Variants of a nanobody against the Killer protein of Photorhabdus

The target, Killer protein from Photorhabdus: MIKSWKHKGLRKYYEKGTTAGIVAHHANRLDLLLNALDLASCLNDLSLPSFQLHPLTGDRKGIWAVSVSGNWRLTFEFNDGDVYTYGFQDASRRQRSESPGA

The starting nanobody, numbered sequentially along its chain: QVQLVESGGGLVQAGGSLRLSCAASGFTLSTADVAWFRRAPGKEREFVAAIGWSGSKSFYTDSVKGRFTISRDHAKNTVSLQMNSLRPEDTAVYYCATFFPVSNSQYWGQGTRVTVSA

Predicted starting complex, target first:
């Protein structure tokens, strides 16, 4: 269950369907990701291959990420079925050389 | 050409069952995560169920848990949604969507209409 939201635009999208605070073409993908986060009882429930679930390291240790599109990631903490969303992370610095096409 | 086609919709009385099918042509579903969404008249589209490409993980929105089952048939290159104990509030157009991990591509079917009469 999603217990908190640091990104207000993402919260408004999930609760009300308004796209003003998100990238509008991410809406379909976010529908899948946010529902999965809300319904998950363990991290393995989030291991769908298209999610590319992975932990962050260093200063972001304890935080998980799933793929939204291309270089965009949705980040969160997970604790015993509860999700604490942080918002979006741009991973473009890791994909500077070549990004997948559309 | 990539194409998804839903089938199996129709009219059914409350308490009845339907089995929806999502068939892919031009690609294999074995490499995609697959989800079902629905849109009732005058309402926003809502998530129903999803299944991972290996078939080992599935999850459901709370209102359908215990009544709906999502499954894969690798031999037929299809994903199915078995809908039992249908209620009038399950009336909607049901859409199948695919999500590919590598390309971040997604494809959507045209939808199949389900009507549950009281």
């Amino acid at each position: 269950m999603i217990k908190s939201w640091k990104h207000k635009g993402l919260r408004k999208y999930y609760e009300k369907g308004t796209t003003a605070g998100i990238v509008a073409h991410h809406a379909n993908r976010l529908d899948l990701l946010l529902n999965a986060l809300d319904l998950a009882s363990c991290l393995n429930d989030l291991s769908l291959p298209s999610f590319q679930l992975h932990p962050l390291t260093g200063d972001r240790k304890g935080i998980w990420a799933v793929s939204v599109s291309g270089n965009w990631r949705l980040t969160f903490e997970f604790n015993d079925g509860d999700v604490y969303t942080y918002g979006f992370q741009d991973a473009s610095r890791r994909q500077r050389s070549e990004s997948p096409g559309a | 050409q990539v194409q998804l086609v839903e089938s199996g919709g129709g009219l059914v009385q409350a308490g009845g069952s339907l089995r929806l099918s999502c068939a892919a042509s031009g690609f294999t579903l074995s490499t995609a995560d697959v989800a079902w969404f629905r849109r009732a008249p005058g309402k926003e589209r809502e998530f129903v169920a999803a299944i991972g490409w290996s078939g080992s993980k599935s999850f459901y929105t709370d209102s359908v848990k215990g009544r709906f089952t999502i499954s894969r048939d690798h031999a037929k290159n299809t994903v199915s949604l078995q809908m039992n104990s249908l209620r009038p509030e399950d009336t909607a157009v049901y859409y199948c969507a695919t999500f590919f991990p590598v390309s971040n591509s997604q494809y959507w079917g045209q939808g199949t209409r389900v009507t549950v009469s009281a």

All structures and effects on binding described here are a prediction model's plausible estimates, and none has been measured.

The first mutant combines two binder edits, I51M in CDR2 and V102G in CDR3. I51 only grazes target L48, and V102 has no consistent contact with the target. Together the edits are expected to enhance affinity, and this mutant becomes the reference, the best design so far and the basis for further edits. M51 still grazes L48, G102 lightly touches target Q52, and binder N104 gains a hydrogen bond to the backbone of target G70. Glycine may let the loop settle closer, but neither edit can be credited alone.

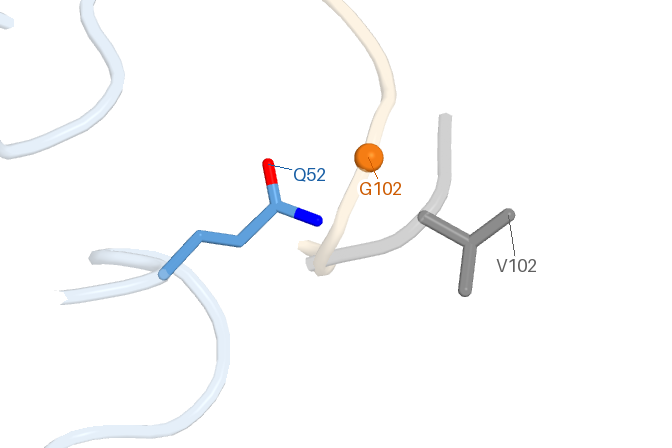
V102G beside target Q52, with the old side chain in gray, the new residue in orange and the target's residues in blue. The close-ups each come from a single predicted structure, whose polar contacts are dashed; the text counts only contacts that most of the models share.

Q106S shortens a CDR3 glutamine that brushes target N28 and R29. The modelled interaction gets stronger, and the edit is carried forward. S106 keeps only a light touch on N28. Elsewhere, binder F59 now packs against target L39 and binder F99 against target N28, while the bond from N104 to target G70 disappears. Removing a long, flexible side chain may allow these aromatic residues to sit more snugly.

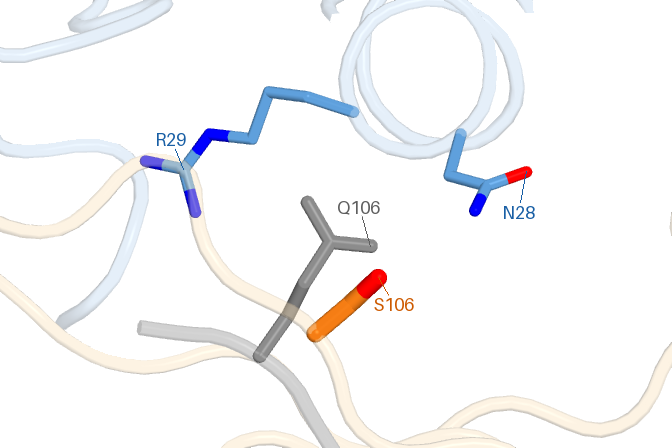
Q106S with target N28 and R29.

In CDR2, K57S replaces a lysine that lies against target N44 and D45 and forms a salt bridge with the latter. Predicted affinity is essentially unchanged, so the reference keeps its lysine. The serine gives up the salt bridge and hydrogen-bonds to the backbone of N44, so one polar contact appears to compensate for the other.

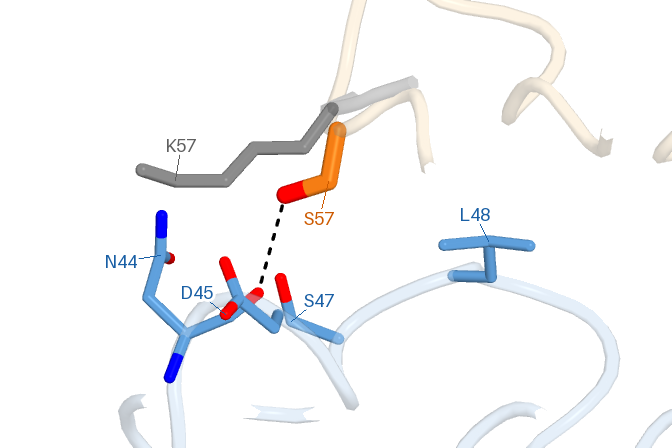
K57S with target N44, D45, S47 and L48.

F59Y adds a hydroxyl to a CDR2 ring that rests on target A36, L39 and L48. The modelled interaction becomes much weaker, and the edit is dropped. Y59 hydrogen-bonds to the backbone of target D45 and L46 and packs against D45 and L48, but no longer against A36 or L39. A backbone hydrogen bond from binder G102 to target Q52 is also lost. The hydroxyl probably draws the ring off its hydrophobic patch, at a cost the new bonds do not repay.

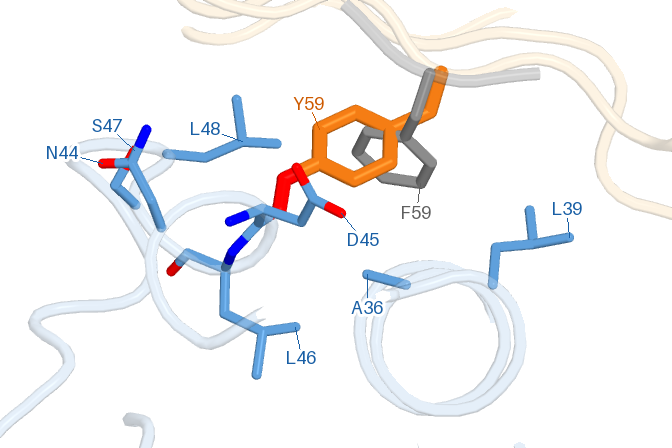
F59Y among target A36, L39, D45, L46 and L48.

G52Y puts an aromatic side chain on a CDR2 glycine that makes only glancing contact with target L48 and P49. This is expected to reduce affinity sharply, and the glycine stays. The mutant cannot be placed reliably on the target, so its contacts are unknown. A likely explanation is that there is no room for a ring so close to the target surface.

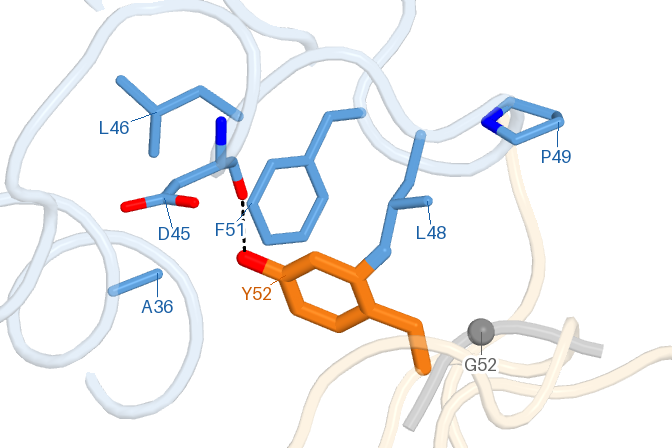
G52Y with target L46, L48, P49 and F51.

Another mutant pairs G52I, at the same glycine beside target L48 and P49, with P101Y, at a CDR3 proline that rests against target S50. The modelled interaction is far weaker, and neither edit is kept. No dependable binding geometry emerges. Isoleucine could crowd position 52 much as tyrosine may, and replacing proline could disturb the shape of CDR3, but the two effects cannot be separated.

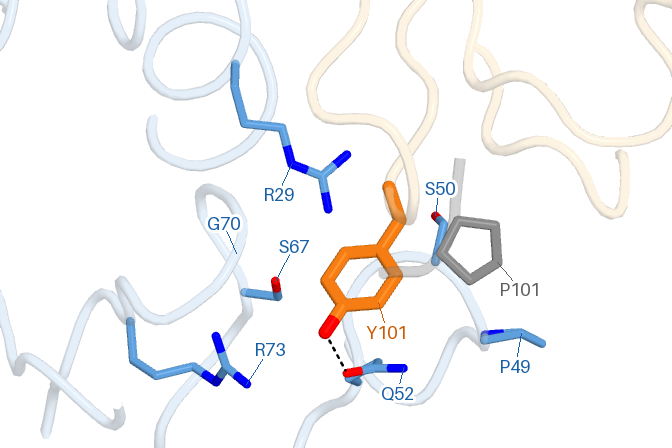
P101Y with target R29, P49, S50 and Q52.

D33H alters a CDR1 aspartate that packs against target L48 and S50 and hydrogen-bonds to both the backbone and the side chain of S50. The edit is expected to reduce affinity greatly, so D33 remains. The prediction offers no trustworthy arrangement of the two proteins. A carboxylate can accept hydrogen bonds from a backbone amide and a hydroxyl at once, a geometry that the bulkier imidazole probably cannot reproduce.

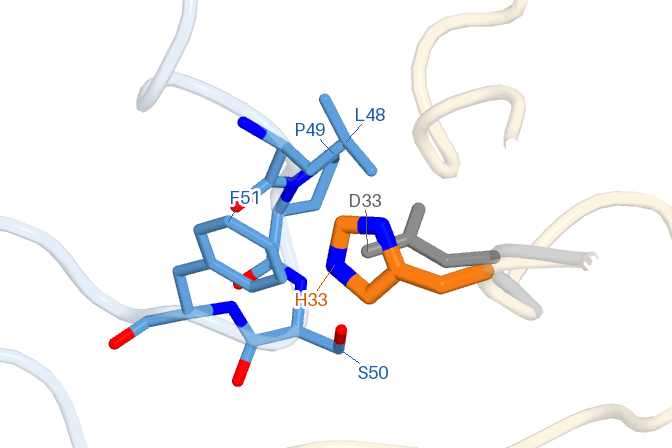
D33H laid onto the reference's pose, with target L48, P49, S50 and F51.

S106A removes the hydroxyl from the CDR3 serine that just reaches target N28. The modelled interaction gets weaker, and serine is retained. A106 has no persistent contact with the target. So faint a contact hardly explains the result, though serine's advantage over both glutamine and alanine suggests that the position suits a side chain that is small and also polar.

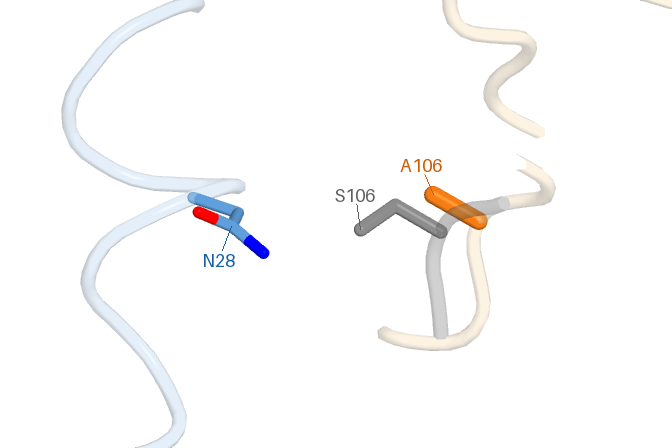
S106A beside target N28.

F99M exchanges a CDR3 phenylalanine, which lies across target N28, R29 and L32, for a flexible hydrophobic chain. Predicted affinity falls steeply, and the reference is unchanged. The mutant's position on the target is too uncertain for contacts to be read. Hydrophobicity alone seems insufficient here, perhaps because a flat, rigid ring covers this stretch of target helix in a way that methionine cannot.

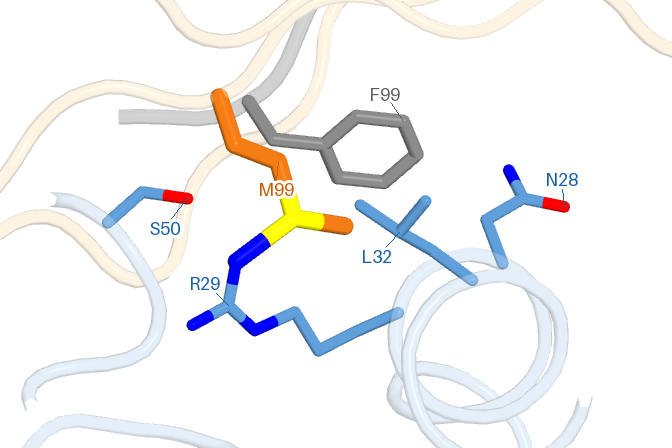
F99M with target N28, R29, L32 and S50.

Further along CDR3, N104A trims an asparagine that sits against target S69. The edit is expected to enhance affinity and joins the reference. A104 packs against target H26, and its backbone forms a hydrogen bond with the backbone of V68, in a target strand. The smaller side chain plausibly lets the two main chains approach closely enough to pair. Removing a polar group can thus add a hydrogen bond.

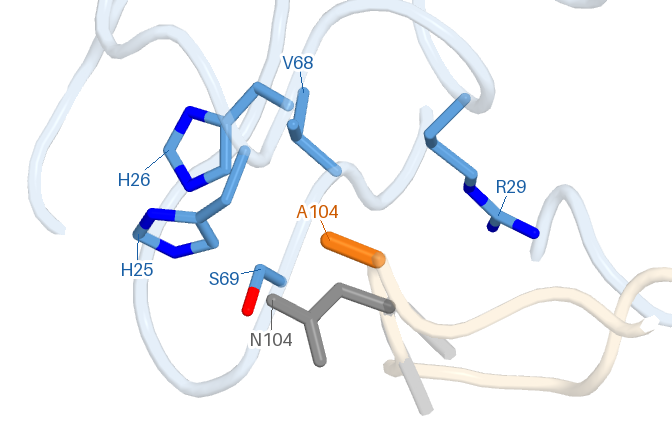
N104A with target H26, V68 and S69.

A104K places a long, positively charged side chain at the same position, where alanine touches target H26 and pairs with the backbone of V68. The modelled interaction weakens greatly, so alanine stays. No well-defined complex is predicted. Lysine is probably too long for the close approach, and its charge may be unwelcome near target R29.

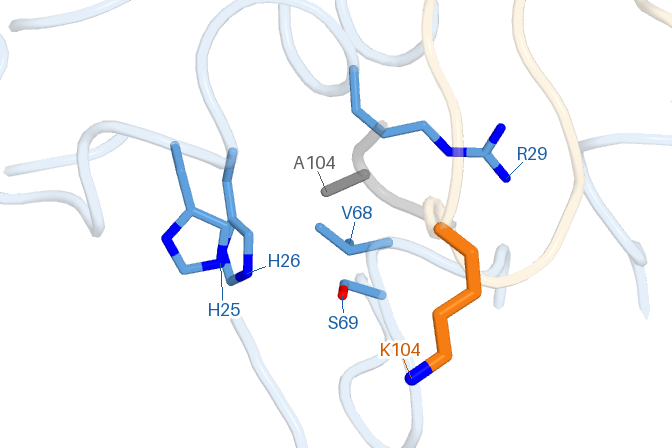
A104K laid onto the reference's pose, with target H25, H26, R29, V68 and S69.

F59I substitutes a branched aliphatic side chain for the CDR2 ring that covers target A36, L39 and L48. The modelled interaction gets stronger, and this mutant becomes the reference. I59 packs against the same three residues, so the identity of its partners does not account for the gain. Isoleucine may simply fit their shape better, while remaining free of the polar group that tyrosine brings.

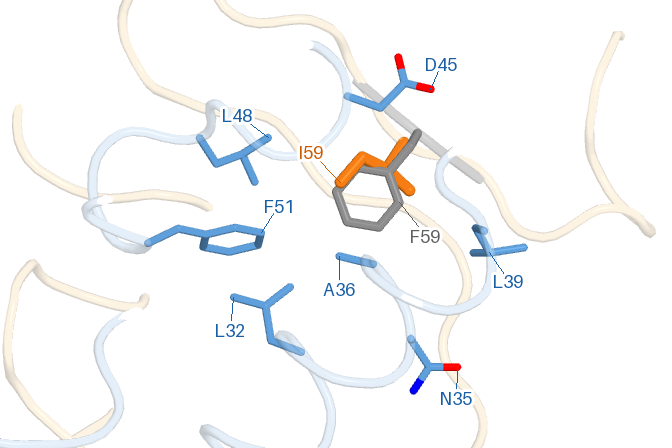
F59I among target L32, A36, L39, L48 and F51.

F100Y adds a hydroxyl to a CDR3 phenylalanine in marginal contact with target R29 and S50. Affinity is expected to stay about the same, and the edit is not adopted. Y100 makes the same light contacts, which suggests that a ring at the margin has room for a hydroxyl. The bond from binder G102 to target Q52 is lost with little apparent cost, so its loss is unlikely to be the main trouble with F59Y.

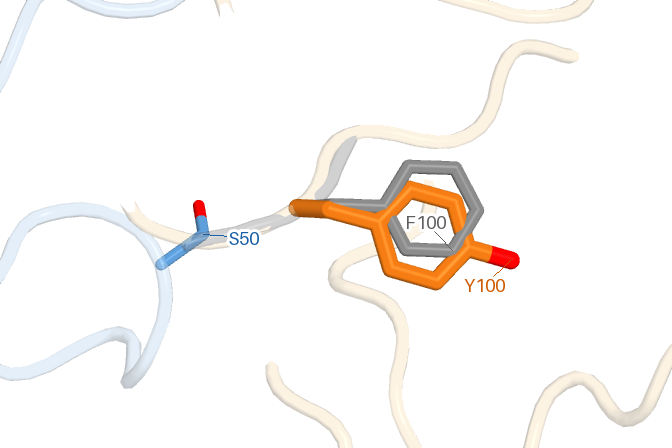
F100Y beside target S50.

A104S gives a hydroxyl to the alanine that lies against target H26 and bonds to the main chain of V68. The modelled interaction holds steady, and the reference keeps alanine. Serine preserves both contacts, apparently being small enough to leave the backbone pairing undisturbed.

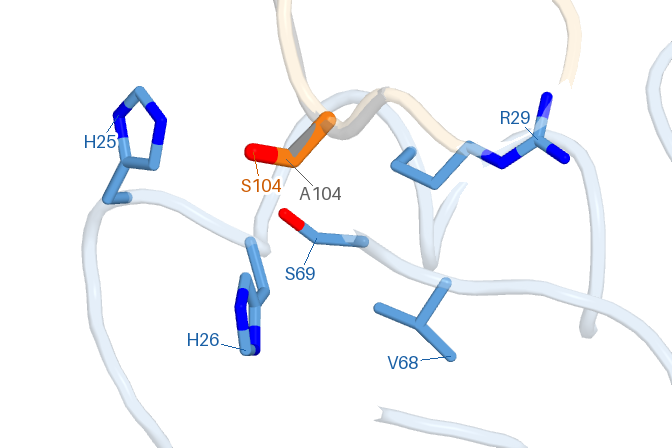
A104S with target H26, V68 and S69.

D33S puts a short, neutral side chain in place of the aspartate that touches target L48 and hydrogen-bonds to S50. A large reduction in affinity is expected, and the aspartate is retained. The model finds no convincing placement for this mutant. Since a smaller residue fares poorly as well as a larger one, crowding cannot be the whole explanation, and the reach and hydrogen bonding of the carboxylate probably matter.

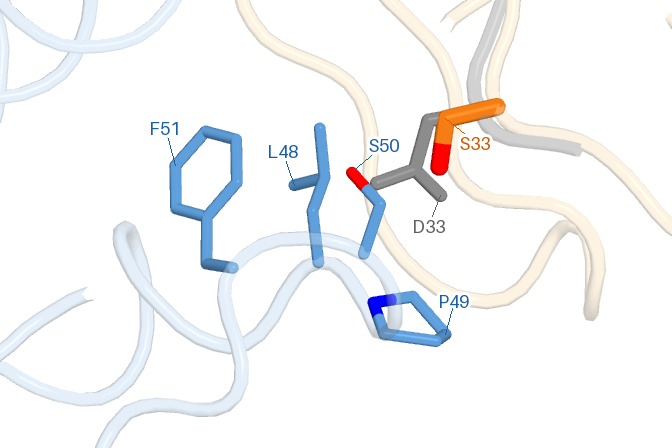
D33S laid onto the reference's pose, with target L48, P49, S50 and F51.

A104H introduces an imidazole ring where alanine meets target H26 and the backbone of V68. This is expected to reduce affinity, and the edit is set aside. H104 packs against target H25, H26 and S69 and hydrogen-bonds to S69, but the main-chain bond to V68 is gone. Like asparagine, histidine seems to hold the loop off the strand, and its side-chain contacts do not appear to make up the difference.

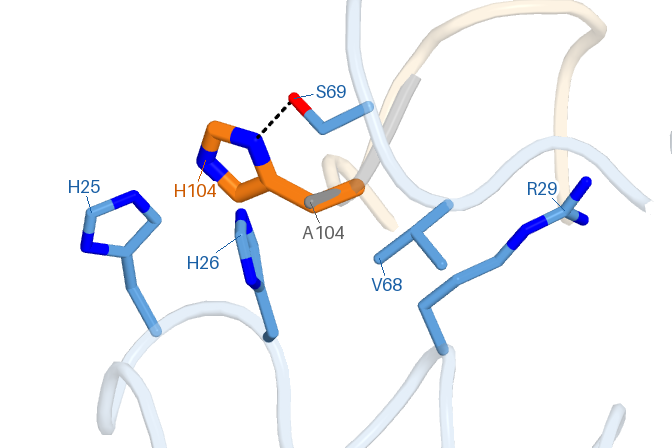
A104H with target H25, H26, V68 and S69.

The best design of the series carries I51M, F59I, V102G, N104A and Q106S. Its interface is predicted with confidence, and its modelled interaction is much stronger than that of the starting nanobody.

Its sequence: QVQLVESGGGLVQAGGSLRLSCAASGFTLSTADVAWFRRAPGKEREFVAAMGWSGSKSIYTDSVKGRFTISRDHAKNTVSLQMNSLRPEDTAVYYCATFFPGSASSYWGQGTRVTVSA

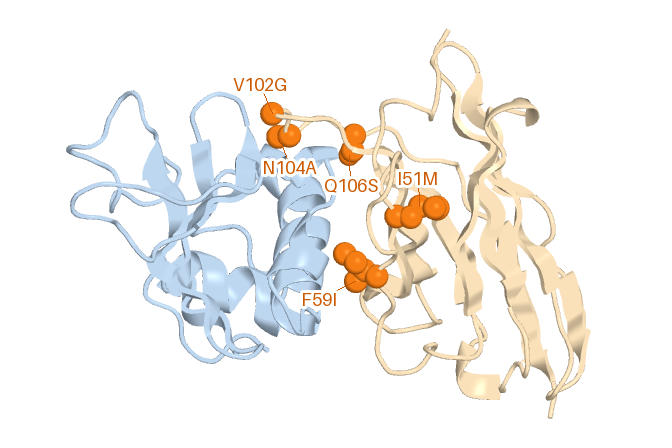
The whole final complex, with the target in pale blue, the binder in pale orange and the side chains that differ from the start as orange spheres.

Against this target, the predictions favor a binder with aspartate at 33 to hydrogen-bond to target S50, phenylalanine at 99 to cover target N28, R29 and L32, and a nonpolar residue at 59, isoleucine being the best of those tried, for target A36, L39 and L48. They also favor small residues where the chains come close: glycine at 52, serine at 106, and alanine or serine at 104 for backbone pairing with target V68. Binder G102 bonds through its backbone to target Q52 and G70, although its benefit is seen only together with M51.

Binder F37, F47, W53 and W108 add packing, and binder R45 forms a salt bridge with target D31, but none of these is varied. Serine is tolerated at binder position 57 and tyrosine at 100. The predictions disfavor bulk at 52 or 104, tyrosine at 59, alanine at 106, methionine at 99, and histidine or serine at 33. Extra side-chain hydrogen bonds do not appear to help here when they displace hydrophobic packing or backbone pairing.